# Substitutions in a minibinder against a BON domain-containing protein

The target is a BON domain-containing protein from the Rhizobium/Agrobacterium group.

Target sequence: MVLRFQTSDDHGDCCGIGHSLASTRASVESALSAAPDLDSTEITVTILGSYVVLEGFVRARDDIARATDIAEDVVGKGHVQARMLRR

Starting minibinder sequence: SARARKRAIVAEALGMFGRLIPELAEMEGEEAKRAIRKARRARRRARRLLARGRFDEIKRLLRREFPKDSEELPELISWAHFIIRLIENQ

Predicted structure:
């Protein structure tokens, strides 16, 4: 059960290698989809090391910041890198 | 291995940086072209250093070419420093 990313009583012996990547991506994708003020249909979530990379397109420039904030709520501040463009 | 994983992560990040550059060139004017040419040269050099496992040299290169206080294209600064963070945190 590693769907929750924000806190863990598990000491963290497994430093984010392998088995938690799919659950981290899914958690970020779910959080983006749940935001009613954000069209996330063209946002791709990629895991790279300990970071989440958001790629793709949004409708407005403010949506880049919004999507970044949402992803940071899941994975921690400073662990999100955005490569998104307005379209 | 940890070193092989680190090399692969940095290689992927340099690939993403490479894809960003032509998109910025289409969106930016003539004044941005110099910064974009610098970014292409820096990426090529970073890839050569990566092939030789010279992570500290990649960090020094990116800090020199893309200082945090630069007024150049912020997307280039952001990505250069993201790559530095990847190298430091792997």

All structures are models, and the effects on binding are estimated from them without experimental testing.

## Trial 1: p.Arg85Asp

The substitution p.Arg85Asp, in binder helix 4, gives a predicted gain over the starting design and becomes the running best. Arg85 only grazes target Tyr51 and Gln81, and the shorter, acidic aspartate grazes Tyr51 alone. These marginal contacts do not explain the gain.

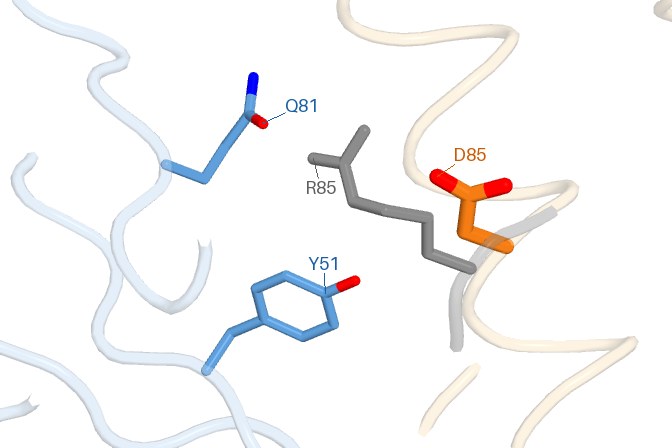
The p.Arg85Asp site, with the old side chain in gray, the new one in orange, and target Tyr51 and Gln81 in blue. Dashes in these pictures mark polar contacts in a single prediction; some don't hold up in repeat predictions, and the text doesn't count them.

## Trial 2: p.Met16Tyr and p.Leu20Phe

Combining p.Met16Tyr and p.Leu20Phe in helix 1 causes a large predicted loss. In the running best, Met16 lies across target strand residues Thr46, Leu48, Val53 and Glu55, while Leu20 meets target Leu85. The variant cannot be placed reliably on the target. Rigid rings may fit poorly where more adaptable aliphatic chains sit, but neither substitution can be blamed individually.

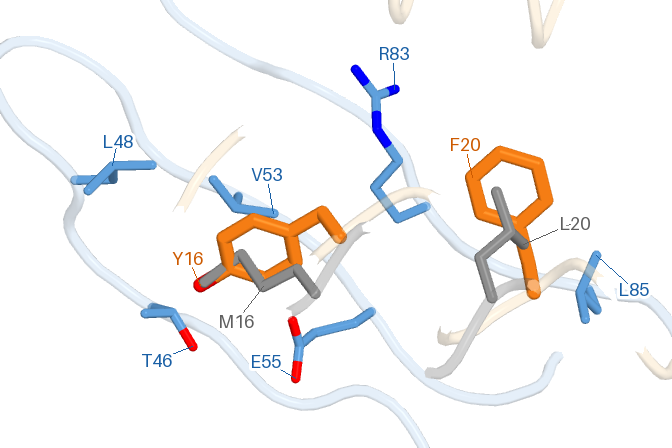
The p.Met16Tyr and p.Leu20Phe sites with target Thr46, Leu48, Val53, Glu55, Arg83 and Leu85.

## Trial 3: p.Ile9Pro and p.Met16Gln

With p.Ile9Pro and p.Met16Gln, predicted binding is greatly reduced. Both original residues rest against target Leu48, and the variant has no dependable binding orientation. Proline could distort helix 1, and glutamine brings a polar amide to a largely nonpolar patch, so either might contribute.

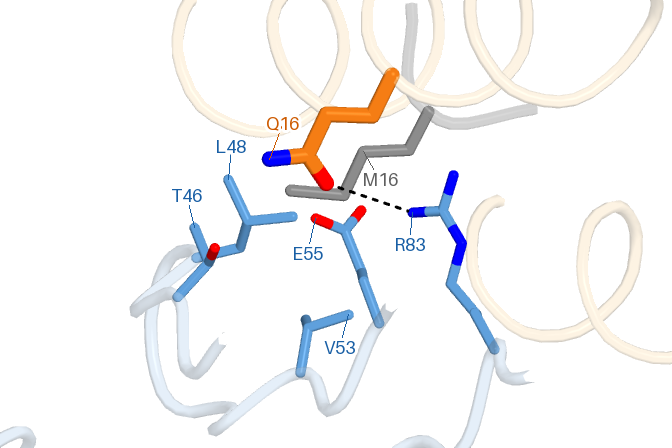
The p.Met16Gln site with target Thr46, Leu48, Val53, Glu55 and Arg83.

## Trial 4: p.Gln90Arg

At the binder's C-terminus, p.Gln90Arg produces a predicted loss. Glutamine brushes target Gly49 and Ser50, whereas arginine brushes only Ser50, and binder Trp79 gains a contact with target Gln81. These small shifts offer no clear cause.

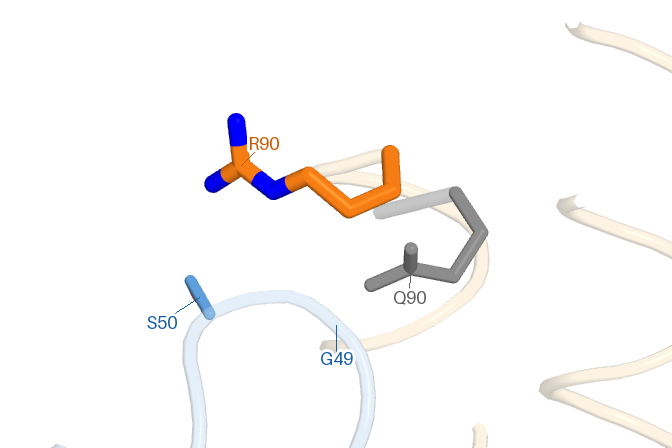
The p.Gln90Arg site beside target Gly49 and Ser50.

## Trial 5: p.Arg19Gln and p.Trp79Tyr

The pair p.Arg19Gln and p.Trp79Tyr sharply reduces predicted binding. Arg19 in helix 1 forms a salt bridge with target Glu55, whereas neutral glutamine makes no lasting contact. In helix 4, tyrosine keeps tryptophan's contact with target Arg83 but exchanges Val53 for Gln81. Binder Leu20 also leaves target Leu85. The missing salt bridge is a plausible cause, although this trial does not isolate it.

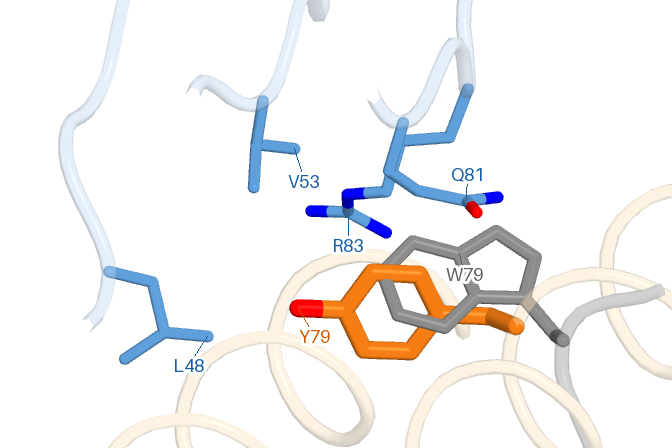
The p.Trp79Tyr site with target Leu48, Val53, Gln81 and Arg83.

## Trial 6: p.Trp79Phe

On its own, p.Trp79Phe improves predicted binding and joins p.Arg85Asp in the running best. Phenylalanine lies against target Gln81 and Arg83 instead of Val53 and Arg83, and binder Glu23 gains a salt bridge to target Arg83. The smaller ring may let this region settle more comfortably. Tyrosine reaches the same partners, which suggests that the preceding loss stems from its hydroxyl group or from removing Arg19.

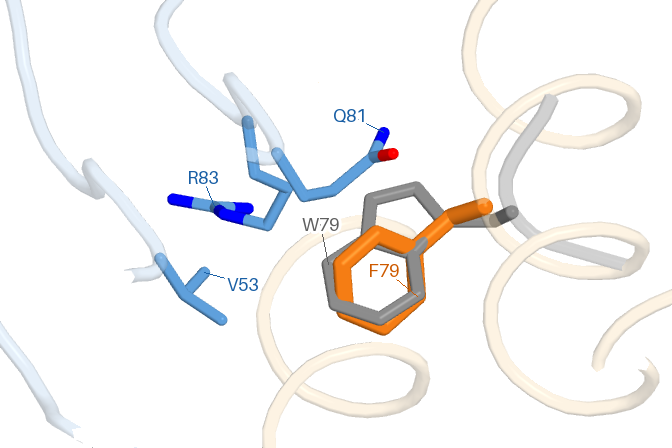
The p.Trp79Phe site with target Val53, Gln81 and Arg83.

## Trial 7: p.Leu86Val and p.Gln90Val

Together, p.Leu86Val and p.Gln90Val leave predicted binding essentially unchanged, and neither is kept. Leu86 in helix 4 sits against target Leu48 and Tyr51, which the shorter valine scarcely reaches. Val90 gives up glutamine's faint contacts with target Gly49 and Ser50. This end of the binder appears to tolerate looser packing, unless the two effects cancel.

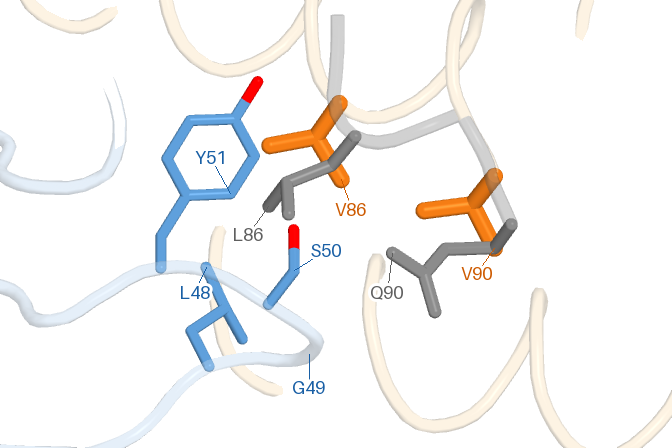
The p.Leu86Val and p.Gln90Val sites with target Leu48, Gly49, Ser50 and Tyr51.

## Trial 8: p.Phe82Leu

In helix 4, p.Phe82Leu brings a predicted loss. Phenylalanine spans target Leu48, Tyr51, Val53 and Gln81, whereas leucine meets Tyr51, Gln81 and Arg83. Binder Ser78 and Asp85 gain hydrogen bonds to target Arg83 and Tyr51, respectively, but binder Leu20 and Glu23 lose target Arg83, and Phe79 loses target Gln81. The broad ring probably covers the hydrophobic strand surface in a way the new polar contacts cannot replace.

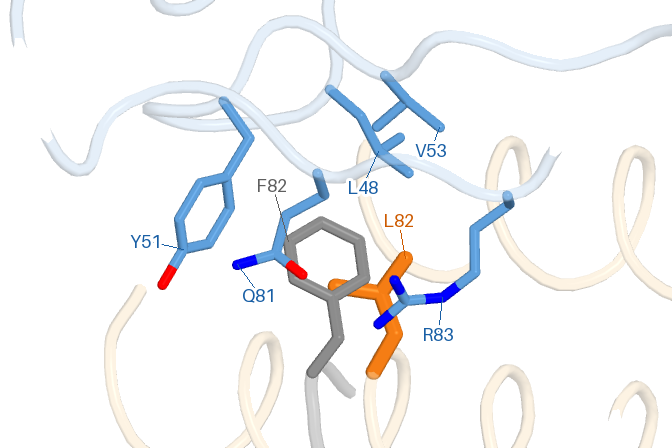
The p.Phe82Leu site with target Leu48, Tyr51, Val53, Gln81 and Arg83.

## Trial 9: p.Met16Val and p.Glu88Arg

Introducing p.Met16Val and p.Glu88Arg yields a predicted gain, and both enter the running best. Of methionine's target partners, valine retains only Glu55, while position 88 in helix 4 makes no persistent contact in either form. Binder Ala13 now reaches target Leu48, and Ser78 hydrogen-bonds to target Arg83. Meanwhile, binder Leu20 and Glu23 release that arginine, and Phe79 releases target Gln81. A compact valine may let helix 1 sit closer to the target, but the charge reversal at position 88 could also contribute.

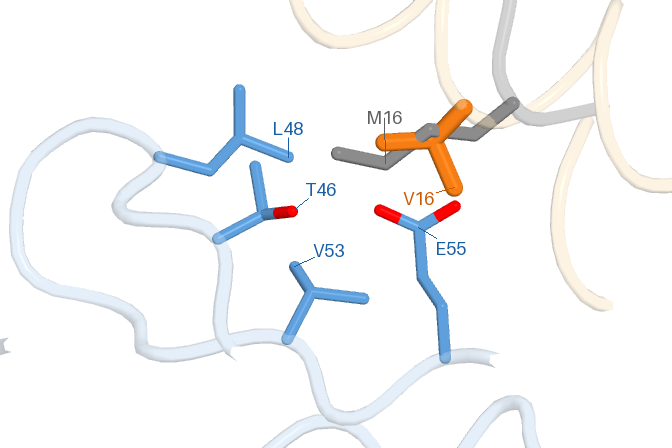
The p.Met16Val site with target Thr46, Leu48, Val53 and Glu55.

## Trial 10: p.Asp85Lys

After p.Asp85Lys, predicted binding is about the same, so aspartate stays. Asp85 has no stable target contact in the running best, whereas lysine leans on target Tyr51. Binder Leu20 and Glu23 regain target Arg83, Ser78 moves its hydrogen bond to target Gln81, and Ala13 loses target Leu48. Since opposite charges fare alike here, charge alone is unlikely to explain the first trial.

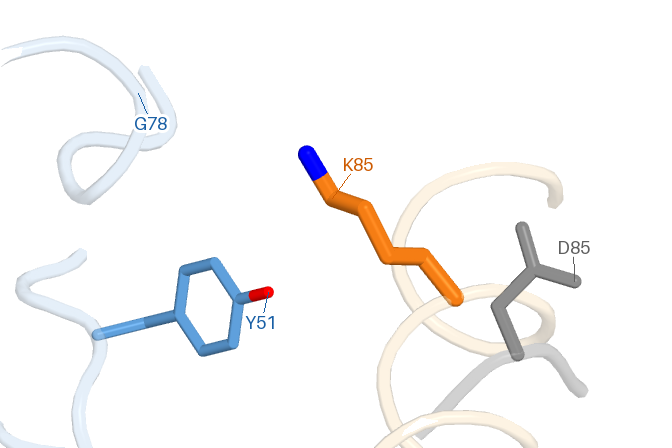
The p.Asp85Lys site with target Tyr51 and Gly78.

## Trial 11: p.Phe82Gln and p.Leu86Val

Pairing p.Phe82Gln with p.Leu86Val leads to a large predicted loss. Both original side chains cover target Leu48 and Tyr51, and without them the binder's placement is uncertain. Because Val86 is tolerated in trial 7 and Leu82 is unfavorable in trial 8, exchanging the ring for a polar amide is the likelier cause, although a joint effect remains possible.

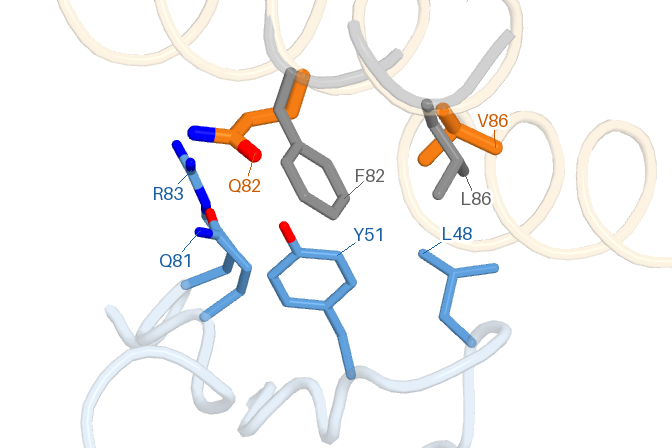
The p.Phe82Gln and p.Leu86Val variant laid onto the earlier design's pose, with target Leu48, Tyr51, Gln81 and Arg83.

## Trial 12: p.Ser78Asp

The helix 4 substitution p.Ser78Asp makes no appreciable difference to predicted binding and is not retained. Serine hydrogen-bonds to target Arg83, while aspartate only skims it despite their complementary charges. The hydrogen bond therefore seems dispensable, or is offset by general electrostatic attraction.

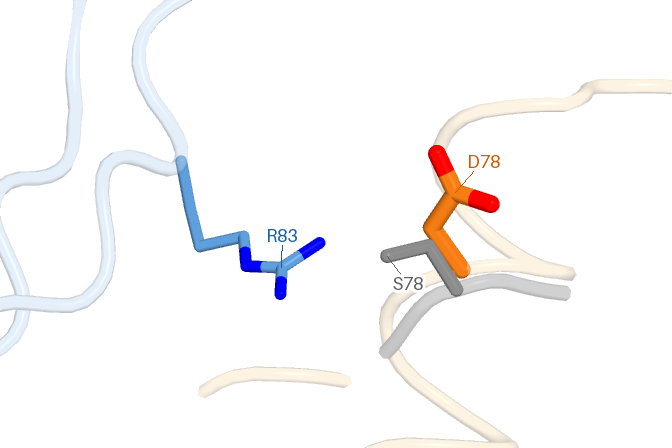
The p.Ser78Asp site beside target Arg83.

## Trial 13: p.Val16Asn and p.Phe79Gly

When p.Val16Asn accompanies p.Phe79Gly, predicted binding falls steeply. Val16 and Phe79 rest on target Glu55 and Arg83, respectively, and the variant yields no trustworthy model of the complex. Asparagine makes a nonpolar position polar, while glycine removes the ring and may destabilize helix 4. Their contributions cannot be separated.

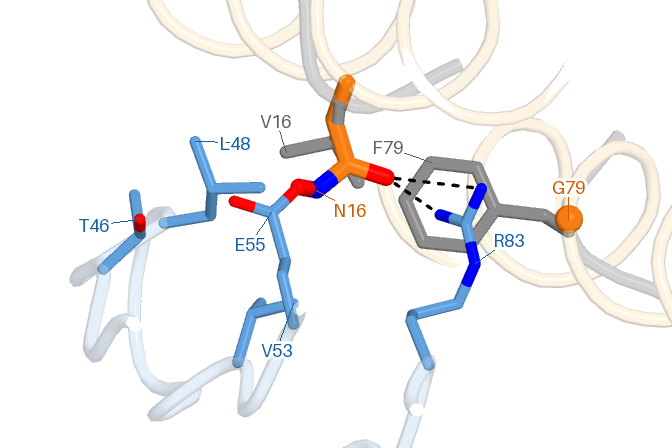
The p.Val16Asn and p.Phe79Gly sites with target Thr46, Leu48, Val53, Glu55 and Arg83.

## Trial 14: p.Pro22Asn and p.Glu23Trp

With p.Pro22Asn and p.Glu23Trp in helix 1, predicted binding is improved, and both are carried forward. Glu23 contacts target Phe57 and Leu85, whereas tryptophan lies along Glu55, Gly56 and Phe57, where a target strand runs into a loop. A flat indole may suit the backbone exposed at glycine and the neighboring aromatic ring. Position 22 has no sustained target contact before or after, but removing proline could benefit the helix, so neither substitution earns sole credit.

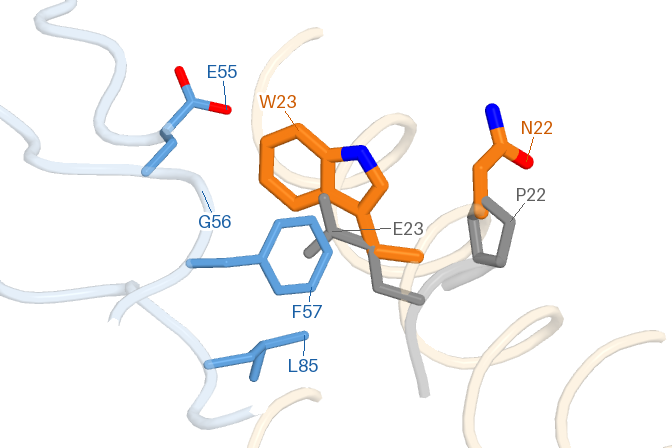
The p.Glu23Trp and p.Pro22Asn sites with target Glu55, Gly56, Phe57 and Leu85.

## Trial 15: p.Val16Met and p.Phe79Trp

Restoring two starting residues through p.Val16Met and p.Phe79Trp results in a predicted loss. Methionine regains target Thr46, Leu48 and Val53, Trp79 adds target Val53, and binder Trp23 reaches target Leu85, but Ala13 loses target Leu48. The bulkier pair may hold the helices away from the strands, so touching more residues need not mean a better fit.

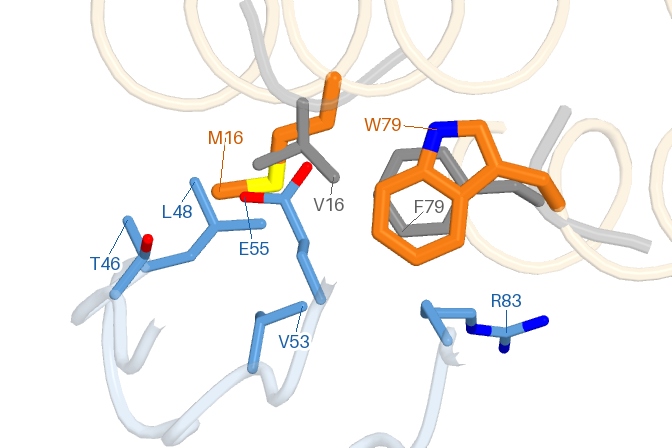
The p.Val16Met and p.Phe79Trp sites with target Thr46, Leu48, Val53, Glu55 and Arg83.

## Trial 16: p.Glu12Asp and p.Ala13Ile

The adjacent helix 1 substitutions p.Glu12Asp and p.Ala13Ile reduce predicted binding. Glu12 lies against target Thr46 and Leu48, but the shorter aspartate only just reaches Leu48. Isoleucine preserves alanine's contact with that leucine. Lost reach at position 12, crowding at position 13, or both could be responsible.

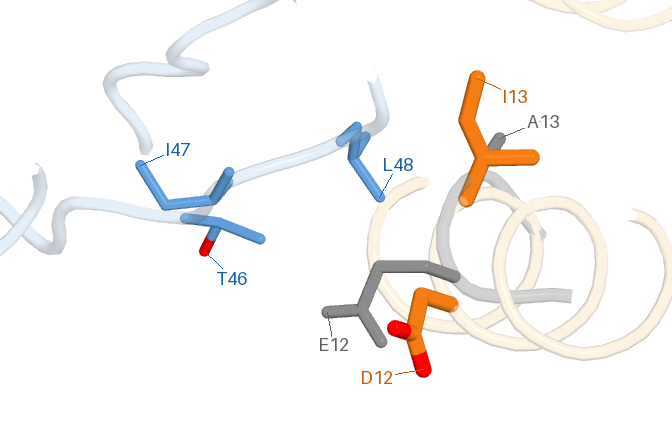
The p.Glu12Asp and p.Ala13Ile sites with target Thr46, Ile47 and Leu48.

## Trial 17: p.Glu12Phe

The single substitution p.Glu12Phe causes a large predicted loss. Phenylalanine meets target Thr46 and Leu48 as glutamate does, while binder Ala13 loses target Leu48 and Trp23 gains target Leu85. The ring may shift helix 1, but the contacts do not account for so large an effect, since trial 10 loses the same Ala13 contact without penalty.

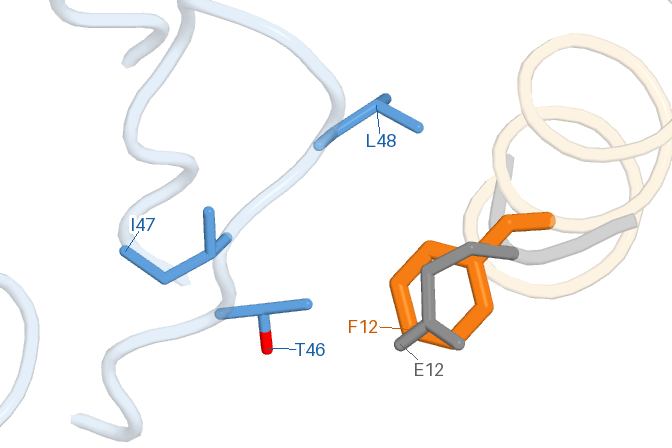
The p.Glu12Phe site with target Thr46, Ile47 and Leu48.

## The combined substitutions

The best design overall comes from trial 14 and carries p.Met16Val, p.Pro22Asn, p.Glu23Trp, p.Trp79Phe, p.Arg85Asp and p.Glu88Arg. Its predicted binding is greatly improved over the start, and its interface is modeled with confidence.

Final sequence: SARARKRAIVAEALGVFGRLINWLAEMEGEEAKRAIRKARRARRRARRLLARGRFDEIKRLLRREFPKDSEELPELISFAHFIIDLIRNQ

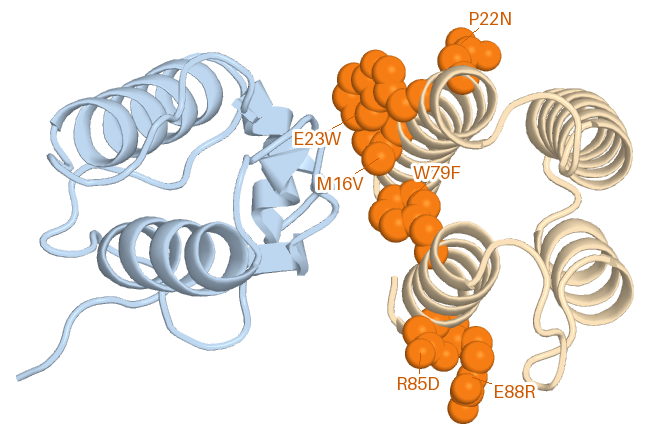
The whole final complex, with the target in pale blue, the binder in pale orange, and side chains that differ from the start as orange spheres.

The predictions favor a binder whose helices 1 and 4 cover the hydrophobic strand surface around target Leu48 and Tyr51. Binder Ile9, Glu12, Ala13, Phe82 and Leu86 surround that leucine. Single substitutions support phenylalanine over leucine at position 82, glutamate over phenylalanine at 12, and phenylalanine over tryptophan at 79, beside target Arg83.

Paired substitutions suggest, less directly, a compact nonpolar residue at binder position 16, an arginine at 19 to pair with target Glu55, and a tryptophan at 23 over target Gly56 and Phe57. Binder Leu20, Leu24, Met27 and Glu75 complete the interface around target Leu85, while binder positions 78 and 85 tolerate some polar alternatives.

The predictions disfavor arginine at binder positions 85 and 90, along with combinations that put proline at 9, glycine at 79, glutamine at 82, aspartate at 12 beside isoleucine at 13, or an aromatic or amide side chain at 16.